Nanobody design against a 4-fold beta flower protein

A tryptophan on a beta strand was the most distinctive residue of this site on a 4-fold beta flower domain-containing protein from Chloroflexota. Aliphatic side chains accompanied it on the strands, while the loops carried charges of both signs. All structures and binding outcomes here were computed, not measured.

Target, possibly one domain of the protein: MRGLIDRKGEQIGYFVGDKLYTMDGEYTGRLEGEYIVNLAGERVWRVVGQGVYSLDQSETIGYISGAPLEHDD

Starting nanobody: QVQLVESGGGLVQPGGSLRLSCAASRSIDPNYRMGWYRQAPGKERESVASHLANLFIRYADSVKGRFTISRDNAKNTVYLQMNSLKPEDTAVYYCTTRNLSTSEESWGQGTQVTVSS

Residues are numbered sequentially along each chain, not by an antibody scheme. The nanobody initially met the target through P30 and N31 in CDR1, L52, A53, L55 and F56 in CDR2, and R98 and S101 in CDR3. Each trial mutated the best design so far, called the template, and was compared with it.

1. Predicted binding deteriorated after L55S, in CDR2, and the template was kept. The leucine had nestled among the target's L20, T28, I36, N38, V44 and W45, with a backbone hydrogen bond to T28. With serine, the binder could not be placed reliably. Such a short, polar side chain presumably could not fill this largely hydrophobic patch.

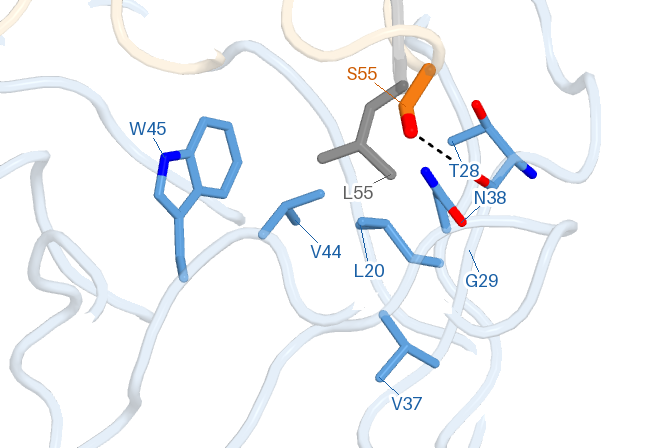
L55S with the target's L20, T28, N38, V44 and W45, showing the old side chain in gray, the new in orange and target residues in blue. These views use one predicted model apiece and draw its polar contacts as dashes; the text counts only contacts that most of the models share.

2. One would expect the CDR3 variant R98M to bind about as tightly as the template, which stayed in place. The arginine had sat near the target's K8, also positive, whereas methionine found no lasting contact. Removing the like charge brought no evident benefit, suggesting that the repulsion cost little.

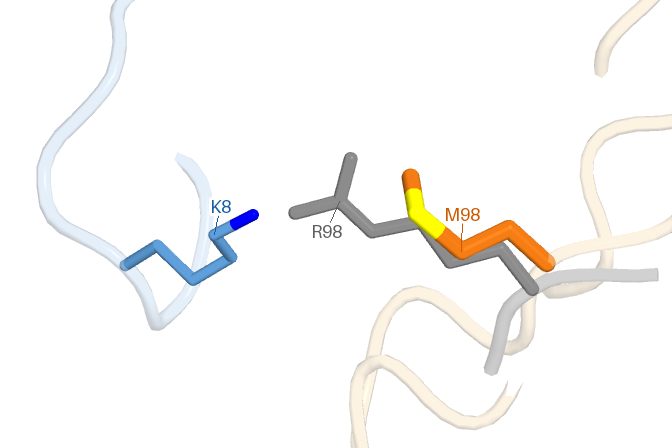
R98M beside the target's K8.

3. With S103E, also in CDR3, the modelled grip was about the same, and the mutation was not retained. Serine had only grazed the target's K8. Glutamate rested against it, though without a salt bridge, while the binder's S101 lost its hydrogen bond to the target's E59. Gain and loss may have cancelled.

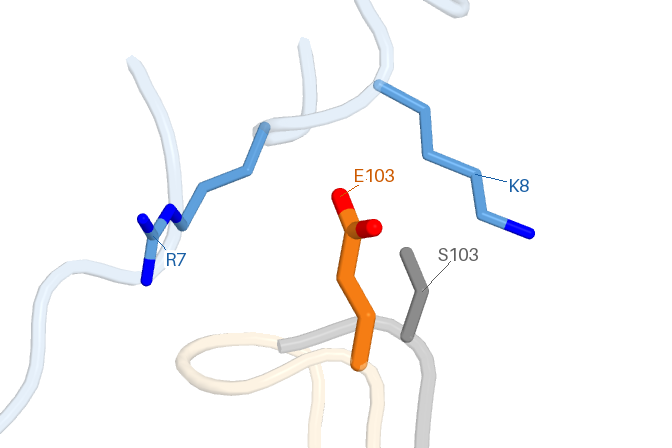
S103E with the target's R7 and K8.

4. Given S103G, the model expected essentially unaltered binding, so the template stood. Glycine brushed the target's K8 as lightly as serine had. Since neither removing nor enlarging the side chain mattered much, this position probably lay at the fringe of the interface.

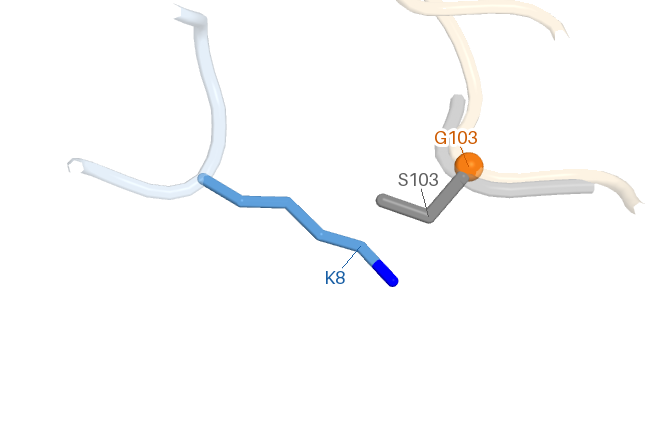
S103G beside the target's K8.

5. L55F was predicted to leave the binder holding the target less tightly, and was set aside. Leucine's contacts, from the target's L20 and I36 to V44 and W45, gave way to an uncertain binding arrangement. Phenylalanine is hydrophobic but larger and flat, so, taken with the serine result, the patch seemed to select for size and shape.

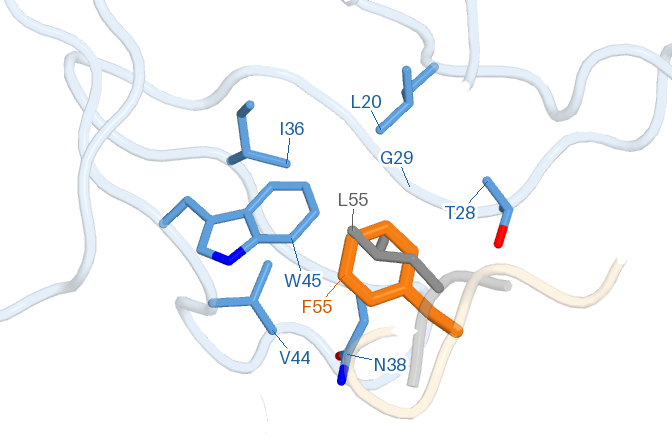
L55F among the target's L20, T28, I36, N38, V44 and W45.

6. For R98Y against the template, the prediction was a draw, and arginine stayed. Tyrosine lay against the target's K8, replacing a like-charge pairing with the sort of contact an aromatic ring can make with a lysine chain. With arginine, methionine and tyrosine all comparable, position 98 appeared to contribute little in this design.

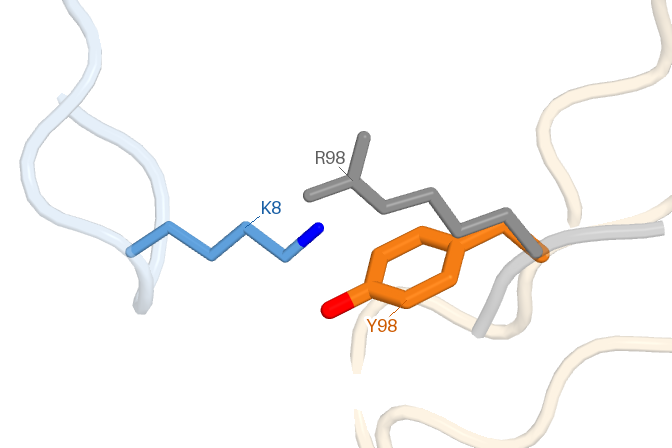
R98Y beside the target's K8.

7. Computed binding improved after N99D, in CDR3, and this variant became the template. The local contacts did not explain it: asparagine had scarcely reached the target's E59, and aspartate put a like charge near it. Elsewhere, the binder's A53 gained contact with the target's V44, and the binder's R98 formed a salt bridge to the target's E10. The benefit may therefore have been indirect.

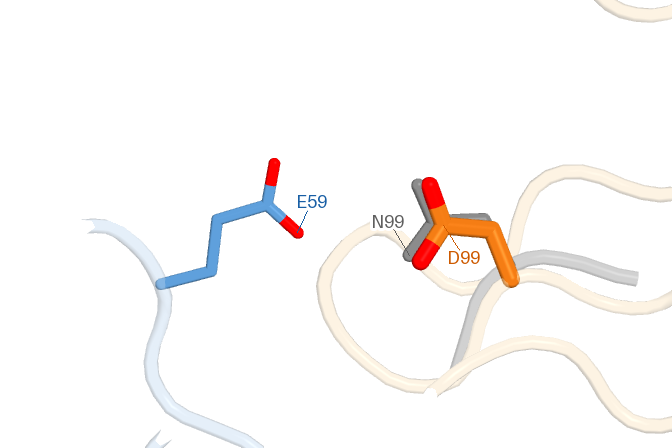
N99D beside the target's E59.

8. One would expect the CDR1 variant P30F to bind more tightly than the template, and it was carried forward. Proline had been only skimming the target's V44 and W45. Phenylalanine settled against E42 and V44 and made a backbone hydrogen bond to W45. Unlike proline, it has a backbone NH to donate, and its ring covers more surface. These gains apparently outweighed losing the hydrogen bond from the binder's N31 to the target's E59, along with the recent salt bridge from the binder's R98.

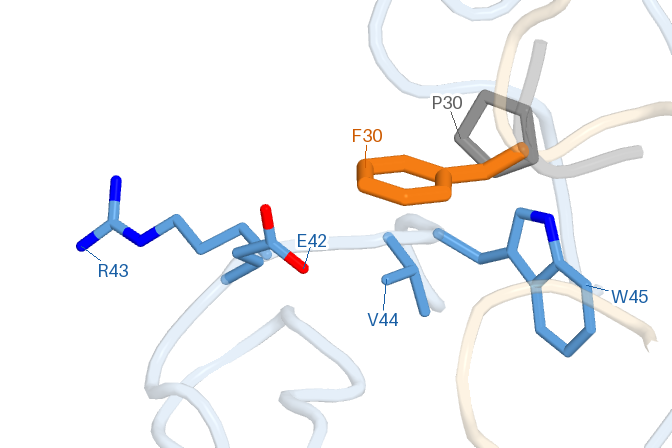
P30F with the target's E42, R43, V44 and W45.

9. With F56I, in CDR2, the predicted grip was far worse, and phenylalanine was kept. Its ring had spread across the target's L4, I12, G13, L20, T22 and W45, but with isoleucine no dependable complex emerged. A glycine such as G13 leaves room for a flat ring to approach the strand, a fit that a smaller, beta-branched side chain probably could not reproduce.

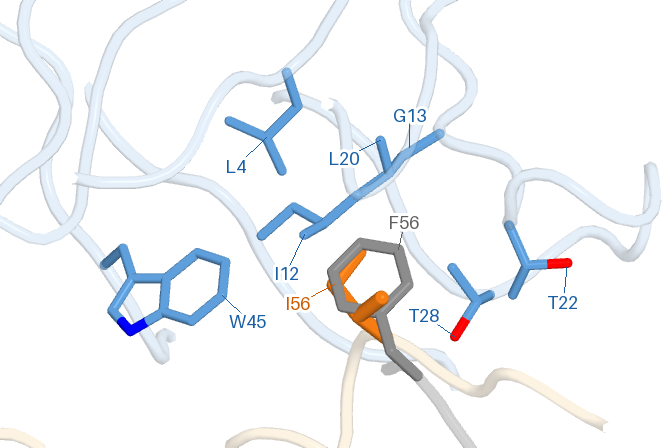
F56I among the target's L4, I12, G13, L20, T22 and W45.

10. Given N54R, in CDR2, the model expected diminished binding, and the template was unchanged. Asparagine had leaned on the target's N38 and hydrogen-bonded to E42. Arginine kept the N38 contact and made a salt bridge to E42, so the contacts alone did not account for the decline. Perhaps a long side chain was awkward immediately beside the binder's L55.

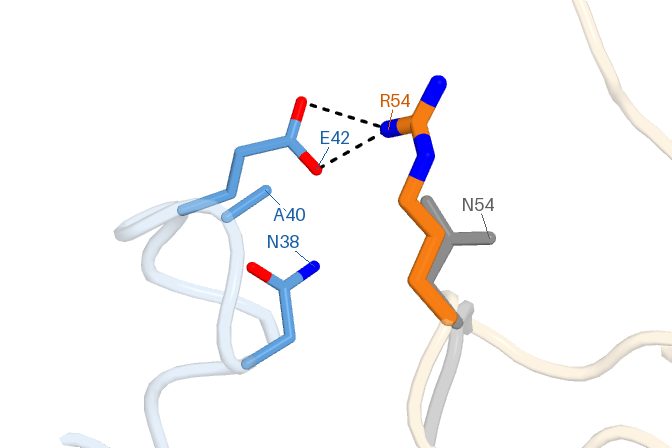
N54R with the target's N38 and E42.

11. Together, L55I and F56Y were predicted to leave the binder holding on far less tightly, and neither was retained. The original pair had covered the hydrophobic surface from the target's L4 and I12 to I36 and W45, and the variant had no convincing placement. Isoleucine moved a branch closer to the backbone and tyrosine added a polar hydroxyl, but this trial could not separate their effects.

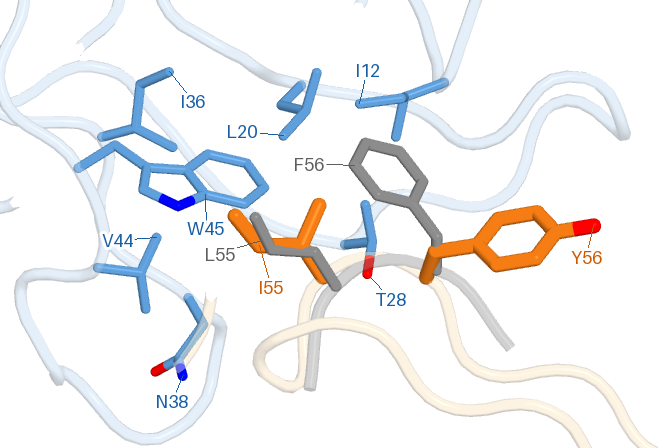
L55I and F56Y with the target's I12, L20, T28, I36, V44 and W45.

12. For L52Y with N54Y, the prediction fell far below the template, which was kept. The leucine had rested on the target's W45, and the asparagine had engaged N38 and E42. With both tyrosines, the binder's position became uncertain. The rings may have crowded CDR2, although neither could be blamed individually.

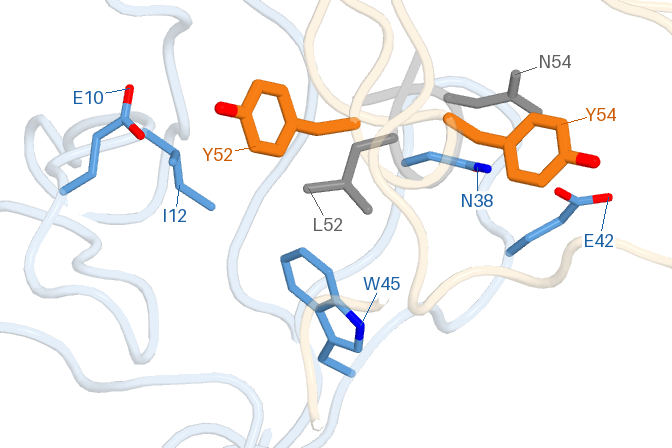
L52Y and N54Y with the target's N38, E42 and W45.

13. Predicted binding deteriorated sharply after F30V with F56L, and both were discarded. The binder's F30 had contacted the target's E42, V44 and W45, while its F56 had covered the patch around the target's I12 and G13. Without these rings, no reliable arrangement was found. The result was consistent with a need for aromatic surface, as F56I had suggested, but isolated neither mutation.

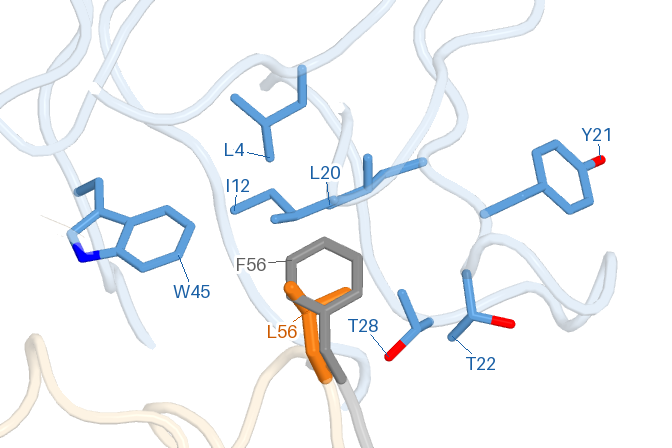
F56L among the target's L4, I12, L20, T22 and W45.

14. One would expect L55I alone to bind far more weakly than the template, so leucine remained. Its fit among the target's L20, T28, I36, N38, V44 and W45 again gave way to an ill-defined complex. Since the two residues are isomers, shape was the likely cause: branching at the beta carbon could spoil the packing or the backbone hydrogen bond to T28. L55I thus sufficed for a loss like that in trial 11, leaving the effect of F56Y unknown.

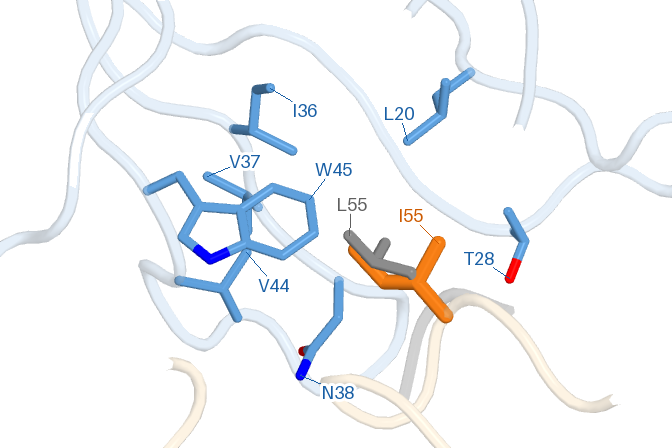
L55I among the target's L20, T28, I36, N38, V44 and W45.

15. With D99R, the modelled grip was better, and the variant became the template. Aspartate had placed a negative charge near the target's E59, and arginine turned that pairing into a salt bridge. Charge complementarity plausibly explained this step, though not aspartate's earlier advantage over asparagine.

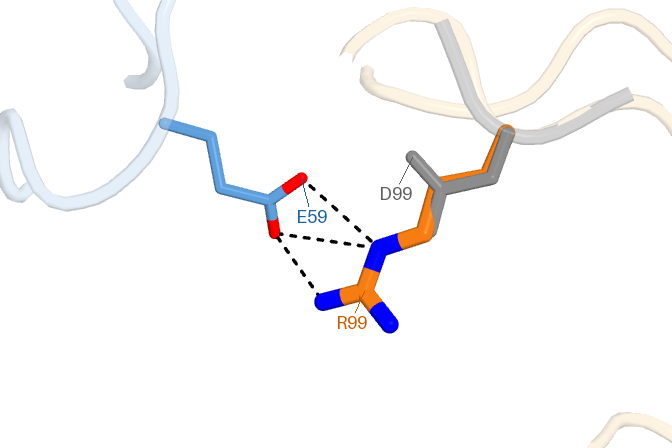
D99R beside the target's E59.

16. Given N31R with N54G, the model expected improved binding, and both were carried forward. In CDR1, asparagine had touched the target's I61, whereas arginine lay along the target's S54 and E59 and formed a salt bridge to E59. In CDR2, glycine gave up the hydrogen bond to the target's E42 and made only glancing contact with T28 and N38. The salt bridge, a freer CDR2 backbone or both could have been responsible.

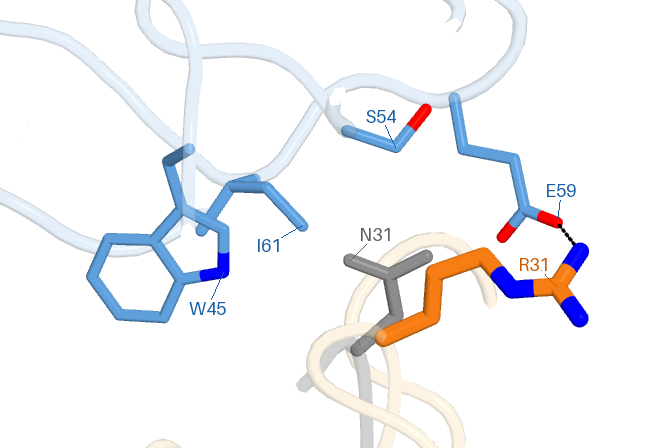
N31R with the target's W45, S54, E59 and I61.

That last variant was the best overall. It carried P30F, N31R, N54G and N99R, had a confidently modelled interface, and was predicted to bind far better than the starting nanobody.

Final nanobody: QVQLVESGGGLVQPGGSLRLSCAASRSIDFRYRMGWYRQAPGKERESVASHLAGLFIRYADSVKGRFTISRDNAKNTVYLQMNSLKPEDTAVYYCTTRRLSTSEESWGQGTQVTVSS

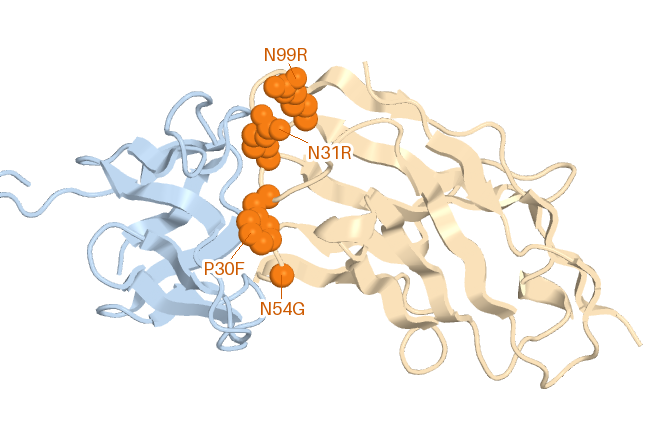
The final complex, with the target in pale blue, the binder in pale orange and side chains differing from the start as orange spheres.

For this target, the predictions favored a closely fitted hydrophobic core in CDR2: leucine at binder position 55, among the target's L20, I36, V44 and W45, and phenylalanine at 56, over the target's L4, I12 and G13. The binder's L52 and A53 completed the packing around the target's W45, and phenylalanine at 30 extended it with a ring against V44 and a backbone hydrogen bond to W45.

At the polar edge, the predictions favored arginine at binder position 99 facing the target's E59. That glutamate also engaged the binder's S101 and R31, the latter tested only together with glycine at 54. Binder positions 98 and 103, near the target's K8, seemed tolerant. The changes to avoid were serine, phenylalanine or isoleucine at 55, isoleucine at 56, and probably bulky side chains at 54, even one offering a salt bridge.